Review of a minibinder designed against riboflavin kinase

The target is a riboflavin kinase from Rikenellaceae, or possibly one domain of it: MVVEGTVTEGRRLGRELGFPTANIPVPDDFPAEDGVYEAWAETDDGARYRAMSNLGRNPSVGTTERRLETHLFGFDGTLYGRVLRVELGCRIRGERVFASLGELRAQIERDKRTILNLR

The starting binder has 94 residues: GSSAFFKYELLRKMSDESIDLADRLIEKVKAADESETSVSVRDKDGKVHSAEIVRDGDTAYVTIDVPGYRISLYLEDGGLIVENIEQVDEDDLR

Modelled complex:
């Protein structure tokens, strides 16, 4: 399954910082369950990266918008405004609600280890 | 985005102490009543760290200042969503 789009987030007020994470809108009827996925991401210059993606829904004013958030392992640079092509692999877990930043960080580190150990 | 994937690199770079201070502030926000617009904690050196709260319905929008970072998040239905993490000078946290 492939999602392609222009990265619309990744800037900060007063400064643009390079983050290896990209958000791409996804159709509501995209035929995949929400959750965390193994992924591969291709940047618009043709470079390809192992990645992890979260397919999920976040409330917005007036609508719920489905998004694919993709973190590119080893990427150093800026993704904002670039076209990204993401191929989803295995779904490694469902979405989870976190009560703390410590829990969130620990889970994301586990997700990374799980994905890197698949290949 | 709404998940920590968007700010994972900054979250990974934060010290365990800064994460713990932020999480202590989050717990104080959860315990604060609707009239409270800020909460504070003291670190081991006696320095005060704070979070500012803006409420809209059942959602609390929270800005947290800890050493080296400003974190914007919201709390809804017992969970948190990170909106932004900004690396900052400690002098800019005042």

The target site spans strand residues M52, S53, N54, E69 and H71, a helix carrying L101, L104, R105, I108 and E109, and loops around F19 and F98. The binder meets it mainly through its first two helices and fifth strand. All structures and outcomes here are computed predictions, with no measured affinities behind them.

The first design changes F to V at position 5, I to W at 19 and D to Y at 23. Binder F5 lies against the target strands and I108, I19 meets target L101 and R105, and D23 hydrogen-bonds to the target backbone at L101 and G102. With these mutations, the binder is predicted to grip far more loosely than the start. No reliable placement emerges, so the cause is unclear.

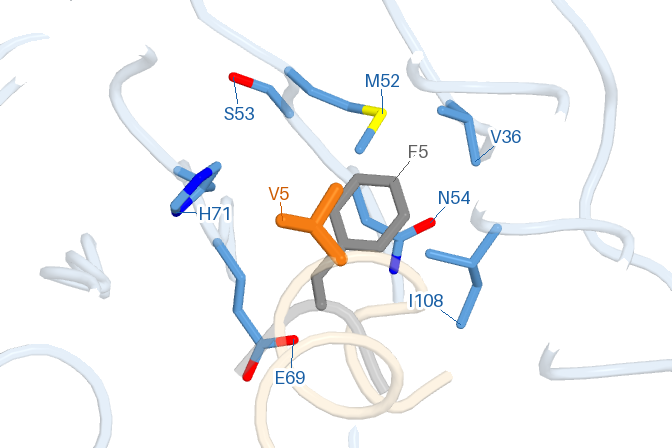
F to V at binder position 5 near target M52, N54 and I108, with the old side chain gray, the new one orange and target residues blue. Only one of the repeated predictions is pictured each time, with dashes for its possible hydrogen bonds; the text counts only contacts that most of the models share.

Again from the start, the next design changes F to D at position 5, E to L at 9 and E to V at 27. Binder F5 meets the target strands, E9 touches target P20 and H71, and E27 grazes target A99. In simulations, this variant is predicted to bind far less favorably. It has no dependable bound structure, though burying a carboxylate in place of F5 would plausibly be costly.

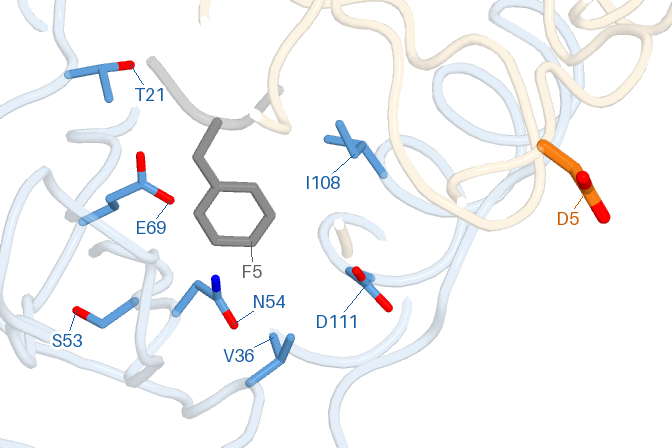
F to D at binder position 5, overlaid on the earlier pose, near target N54, E69 and I108.

Next come A to L at position 4, F to Y at 6 and Y to W at 8. Binder A4 and F6 only brush the target, while Y8 contacts target M52, H71, I108 and E109. These mutations are expected to favor complex formation, and all three carry forward. L4 reaches target N54, L104 and I108, Y6 meets target L13 and F19, and W8 adds target R105 while keeping the hydrogen bond to E109. The backbone of binder residues 4 to 6 now hydrogen-bonds to target E69. Together, the larger side chains probably seat the helix more snugly.

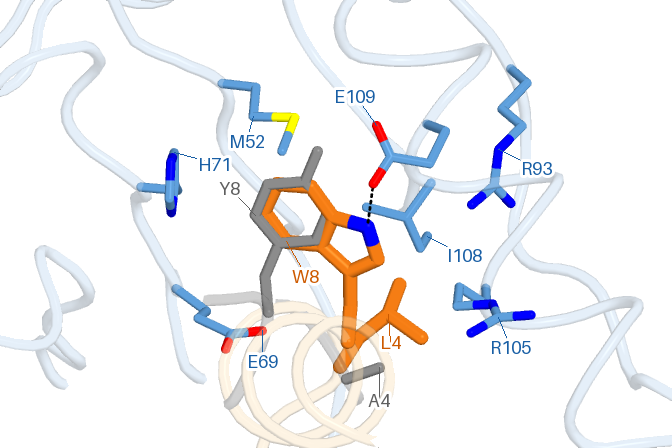
Y to W at binder position 8 and A to L at 4, near target M52, R105, I108 and E109.

On that base come K to N at position 13, A to V at 22 and L to M at 80. Binder K13 touches target F19, A22 grazes target L101, and L80 pairs backbones with target F98. According to the prediction, this variant binds worse than the best design so far. V22 and M80 both reach target L101, but W8 loses its hydrogen bond to target E109. Added bulk here may unsettle the first helix.

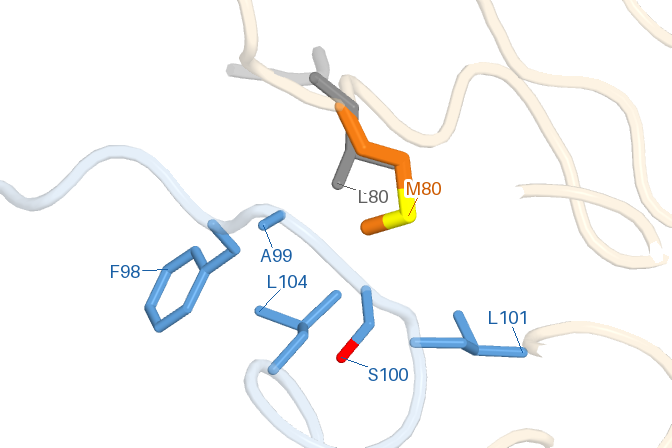
L to M at binder position 80, near target F98, L101 and L104.

Another design changes F to T at position 5, Y to I at 6 and G to Y at 79. Binder F5 covers the target strands, Y6 meets target F19, and G79 skims target V97 and F98. In this model, the binder appears worse at binding. It shifts, and although Y79 rests on the target loop, T5 makes only faint contact. Threonine is probably too small to replace the ring.

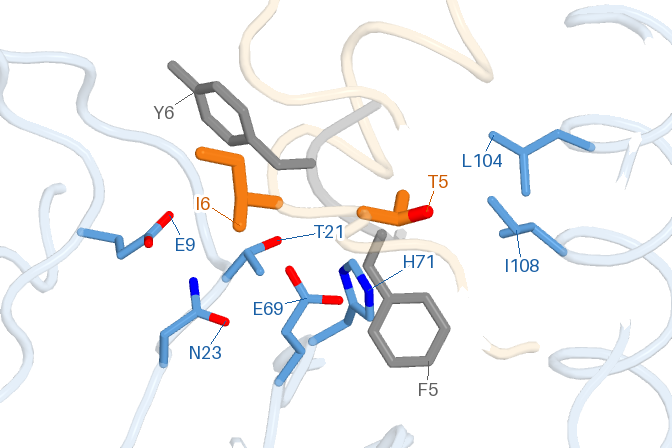
F to T at binder position 5 and Y to I at 6, near target T21, E69 and H71.

The next mutations are S to G at position 3, E to Y at 9 and K to R at 30. Binder S3 grazes target E69, binder E9 contacts target F19, P20 and H71, and K30 hydrogen-bonds to the backbone of target A99. Once they are made, the binder is expected to grip more tightly, and this becomes the best design so far. R30 keeps the hydrogen bond, Y9 retains only target F19, and W8 now meets F19 too. An aromatic cluster there may help, though no mutation is tested alone.

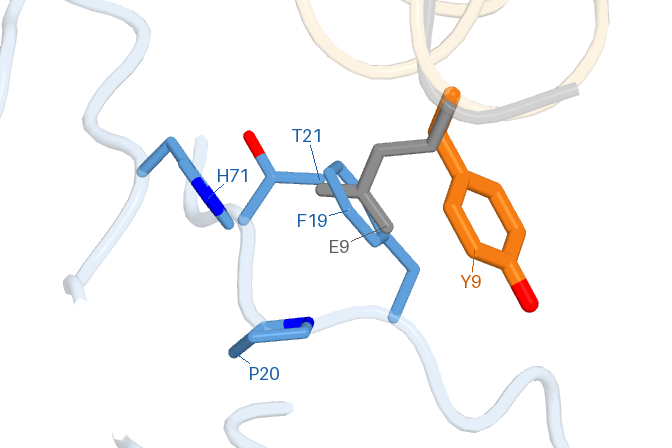
E to Y at binder position 9, near target F19, P20 and H71.

From there, a design changes F to K at position 5 and I to V at both 71 and 81. Binder F5 sits on the target strands, I71 grazes target L101, and I81 touches target P59. The simulated variant is predicted to bind far less favorably. The binder moves, K5 ends up at target E9, and V81 loses contact. The site that held the ring seems ill suited to a charge.

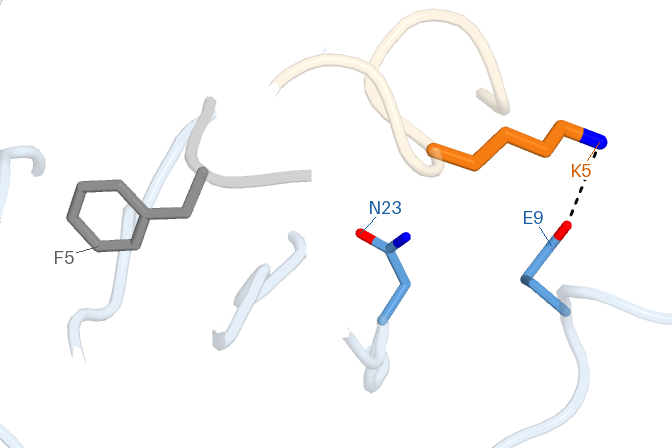
F to K at binder position 5 near target E9 and N23, with the old binder overlaid on the new pose.

Next are L to Y at position 4, Y to W at 6 and L to Y at 80. Binder L4 meets target N54, L104 and I108, Y6 meets target L17 and F19, and L80 lies along target A99 to L101. As modelled, the combination likely disfavors complex formation. Y4 hydrogen-bonds to target R93 but loses L104, W6 loses the backbone bond to target E69, and Y80 loses target S100 and L101. The larger rings may fit less closely.

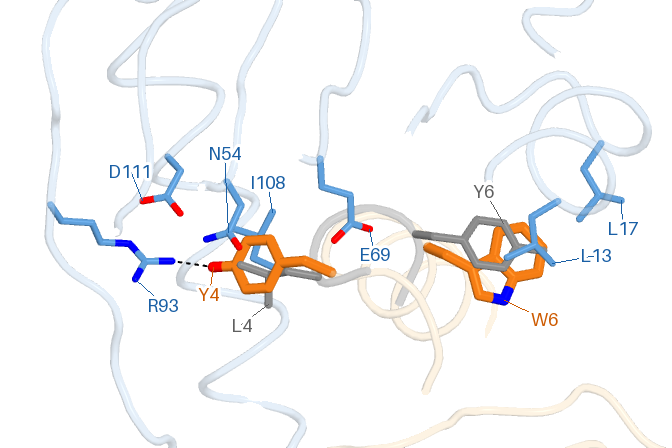
L to Y at binder position 4 and Y to W at 6, near target L17, N54, E69 and R93.

The following design changes G to S at position 1, F to L at 5 and K to A at 7. Binder G1 brushes target E9, F5 occupies its strand site, and K7 has no lasting contact. The prediction has it binding about as well as the best design so far, which is retained. L5 keeps the ring's contacts and adds target T70, suggesting that aromaticity is not essential here.

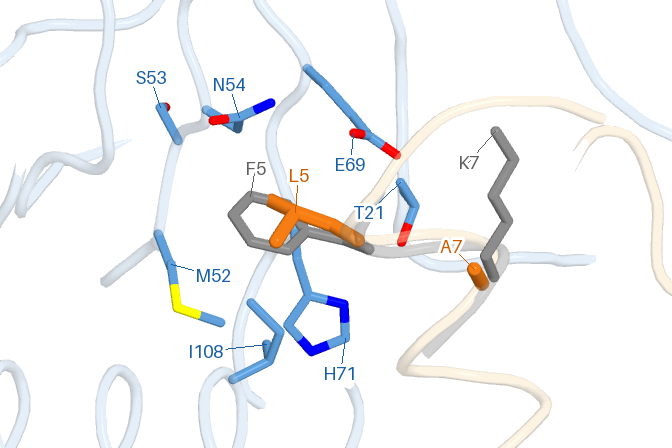
F to L at binder position 5 and K to A at 7, with target M52, N54, H71 and I108.

Then come G to V at position 3, L to I at 11 and G to W at 79. Both glycines only skim the target, while L11 contacts target L101, L104 and R105. In the model, these mutations leave the binder worse at binding. W79 gains loop contacts, but I11 lacks leucine's backbone hydrogen bond to target R105, and W8 loses target F19 and K112. Branching near the backbone at 11 may disturb the helix.

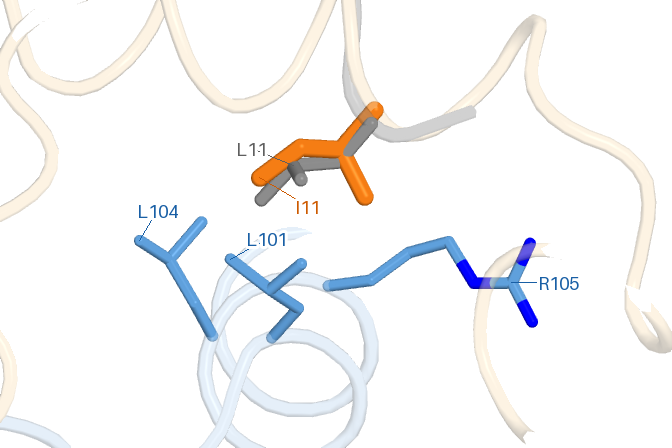
L to I at binder position 11, near target L101, L104 and R105.

Another design changes L to D at position 4, F to I at 5 and Y to E at 9. Binder L4 and F5 share target N54 and I108, and Y9 rests on target F19. So mutated, the binder is predicted to hold on far more loosely. It relocates, with D4 and I5 largely disengaged, although binder E9 forms a salt bridge with target K112. A charge probably suits leucine's nonpolar site poorly.

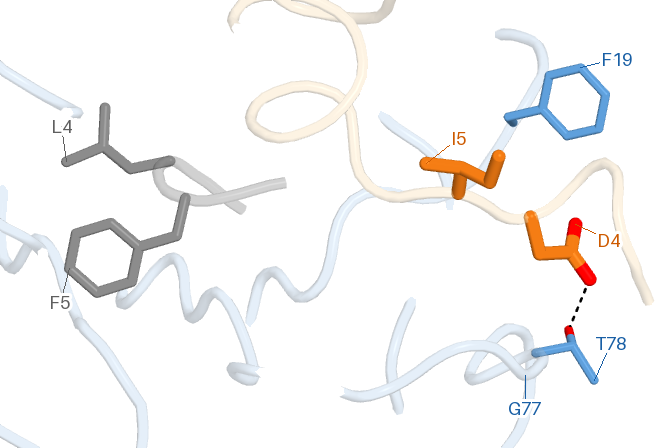
F to I at binder position 5 and L to D at 4, with target F19, G77 and T78 and the old binder overlaid on the new pose.

The next design changes F to L at position 5, I to V at 19 and Y to W at 74. Binder F5 spans the target strands and I108, I19 meets target L101 and R105, and Y74 grazes target P59. In simulations of the complex, this variant is predicted to bind less favorably than the best design so far. V19 keeps its partners, W74 makes no lasting contact, and L5 misses target H71 and I108. Since leucine was tolerated earlier, its fit may depend on the accompanying mutations.

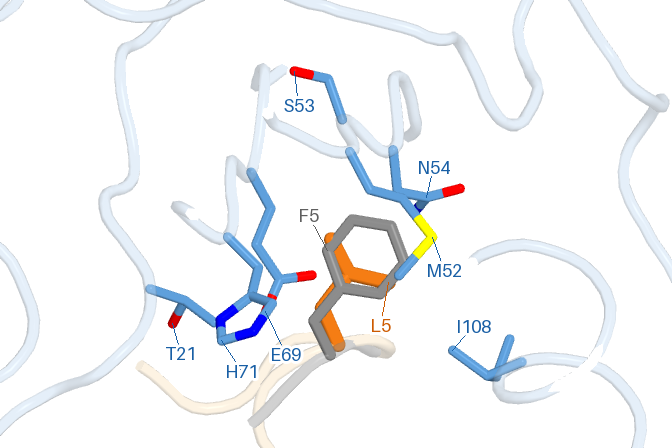
F to L at binder position 5, near target M52, E69, H71 and I108.

Next come D to E at position 16, A to L at 22 and V to G at 82. Binder D16 forms a salt bridge with target R105, while A22 and V82 brush target L101. This set is expected to work against complex formation. E16 keeps the bridge and L22 reaches target L101, but binder L80 and I81 lose target L101 and P59, respectively. Glycine may loosen the strand, or L22 may crowd it.

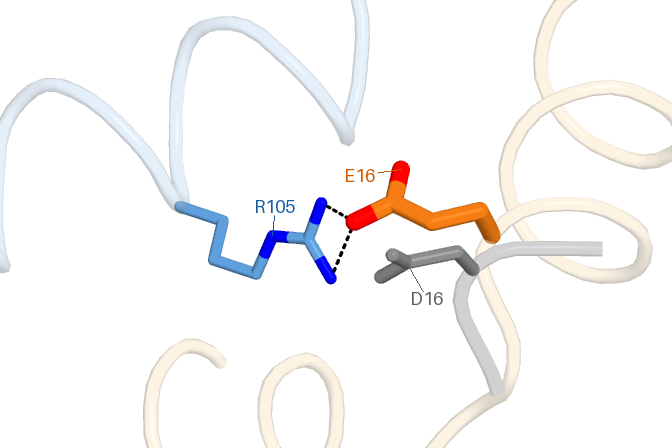
D to E at binder position 16, with target R105.

A further design changes L to Y at position 4, L to R at 11 and I to V at 26. Binder L4 and L11 share target L104, and I26 touches target L101. According to the prediction, it binds far worse than the best design so far. The binder shifts, the new residues make only glancing contact, and F5 leaves target M52, S53 and N54. Arginine is plausibly unwelcome beside the target's leucines and positive R105.

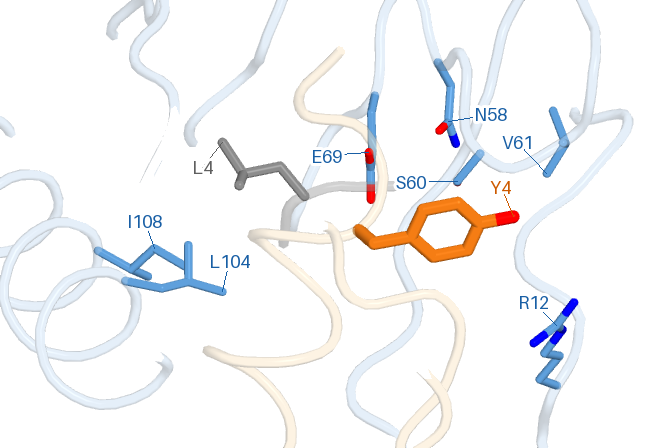
L to Y at binder position 4, with target R12, E69, L104 and I108.

The next mutations are D to V at position 16, D to H at 23 and E to D at 27. Binder D16 pairs with target R105, D23 bonds to the target backbone at L101 and G102, and E27 grazes target A99. The modelled binder appears far worse at binding. It moves, and none of the new residues holds contact. The lost aspartates probably anchored the second helix.

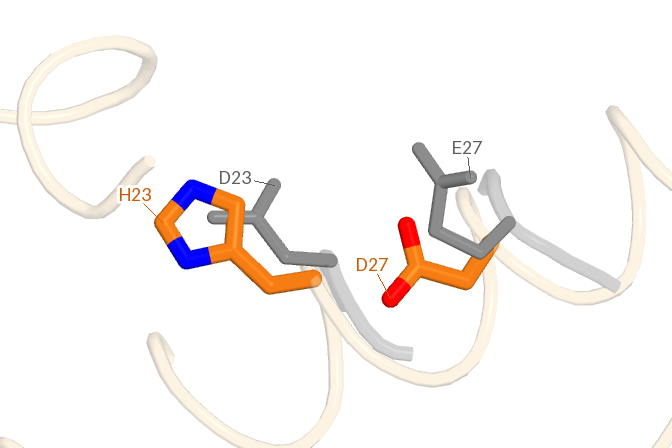
D to H at binder position 23 and E to D at 27, with the old binder overlaid on the new pose.

Another design changes F to L at position 5, W to Y at 8 and E to D at 83. Binder F5 and W8 share target M52 and I108, W8 hydrogen-bonds to target E109, and E83 skims target S60. With these changes, the expected grip is far looser. L5 misses target N54, H71 and I108, while Y8 loses target M52, K112 and the E109 bond. Shrinking both neighbors may leave their shared site underfilled.

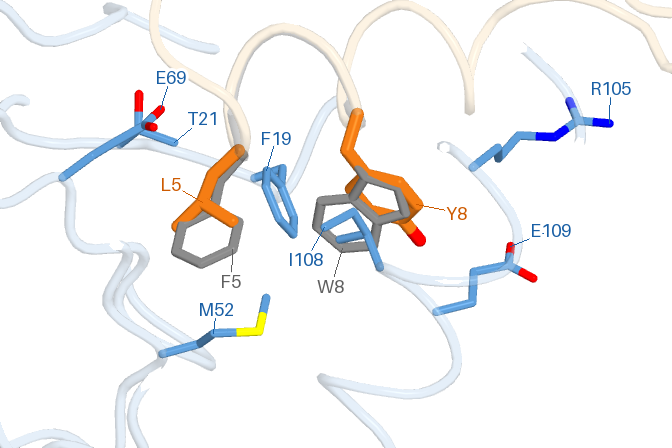
F to L at binder position 5 and W to Y at 8, near target F19, M52, I108 and E109.

Then come L to D at position 11, D to F at 23 and E to N at 83. Binder L11 lies on the target helix, D23 bonds to that helix's start, and E83 brushes target S60. These mutations are predicted to disfavor complex formation strongly. No trustworthy structure results, but a charge at a nonpolar contact and a ring in place of a hydrogen-bond acceptor could each contribute.

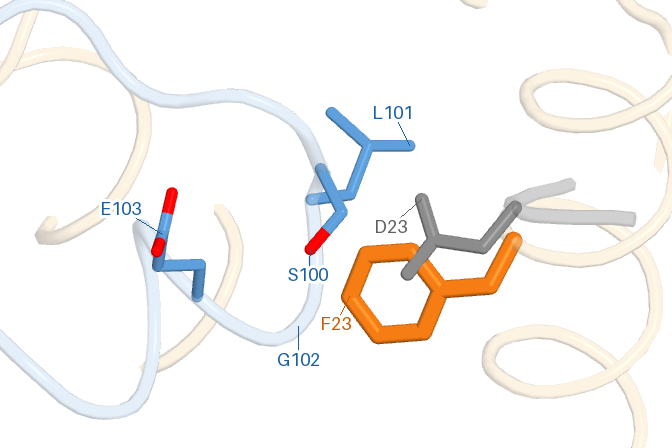
D to F at binder position 23, overlaid on the earlier pose, near target S100, L101 and G102.

The following design changes F to S at position 5, Y to E at 6 and R to I at 30. Binder F5 covers the target strands, Y6 meets target L17 and F19, and R30 bonds to target A99. In simulations, its computed binding is far less favorable. The binder slides, S5 moves to target G10 and T21, E6 still touches target F19, and I30 disengages. Losing both rings probably removes too much nonpolar surface.

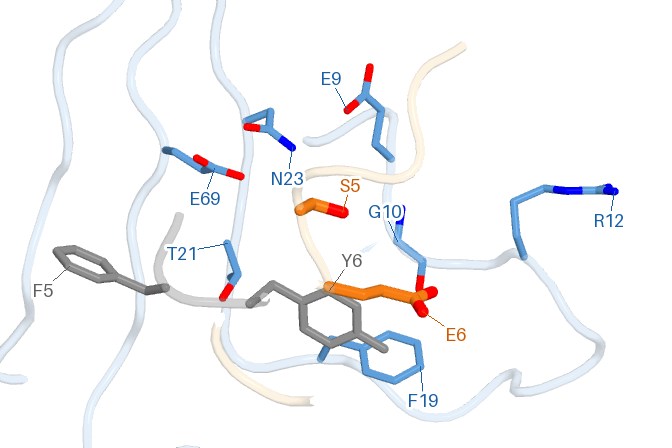
F to S at binder position 5 and Y to E at 6, near target G10, F19 and T21, with the old binder overlaid on the new pose.

Next are G to R at position 1, Y to N at 6 and D to I at 23. Binder G1 grazes target E9, Y6 rests on target L17 and F19, and D23 bonds to target L101 and G102. Predicted binding is far worse than for the best design so far. R1 forms salt bridges with target E9 and E65 but sits near positive R67. N6 loses the ring's contacts, I23 loses the hydrogen bonds, and binder D16 parts from target R105. These losses apparently outweigh the new bridges.

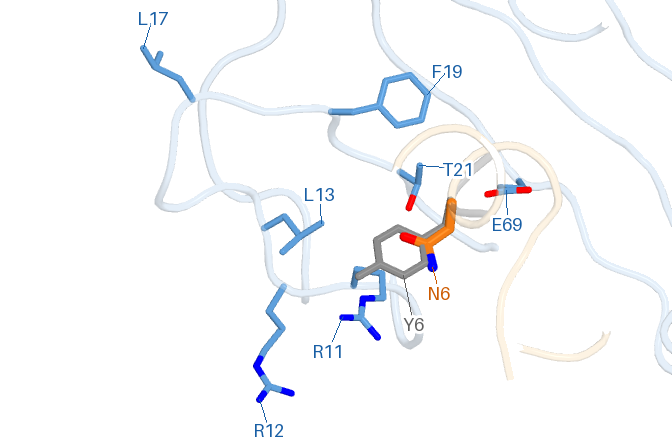
Y to N at binder position 6, near target L17, F19 and E69.

The best design overall carries A to L at position 4, F to Y at 6 and Y to W at 8, together with S to G at 3, E to Y at 9 and K to R at 30. It is predicted to bind far better than the start, with a confidently modelled interface.

Its sequence is: GSGLFYKWYLLRKMSDESIDLADRLIEKVRAADESETSVSVRDKDGKVHSAEIVRDGDTAYVTIDVPGYRISLYLEDGGLIVENIEQVDEDDLR

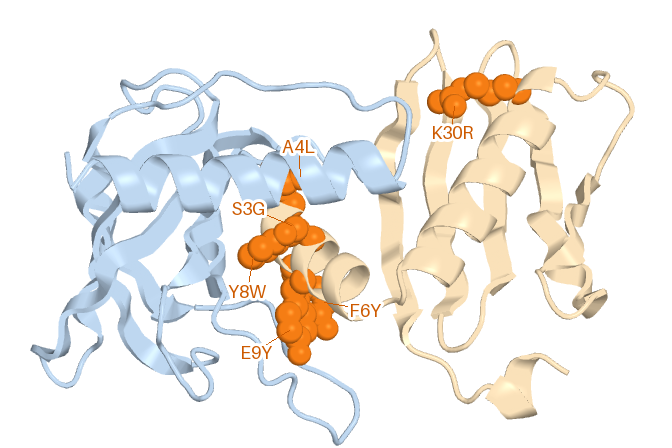
The final complex, with the target pale blue, the binder pale orange and side chains that differ from the start as orange spheres.

The predictions favor a first helix with large, mostly nonpolar side chains and backbone hydrogen bonds from positions 4 to 6 to target E69. Leucines at 4 and 11 cover the target helix, and phenylalanine at 5 fills the site between the target strands and I108, where leucine is tolerated in one combination. Tryptophan at 8 spans target M52 and I108 and hydrogen-bonds to E109, while tyrosines at 6 and 9 join it around target F19.

On the second helix, they favor aspartate at 16 opposite target R105, and aspartate at 23, whose carboxylate suits the exposed backbone amides where the target helix begins. Isoleucines at 19 and 26 meet target L101, and arginine at 30 reaches the backbone of target A99. On the fifth strand, leucine at 80 pairs backbones with target F98.

The predictions argue against small or charged residues at 5, charges at 4 or 11, and replacing binder D23. Designs with more bulk at 22, 79 or 80 also fare worse, even when they gain local contacts. Because every design combines mutations, these preferences for individual positions remain inferences.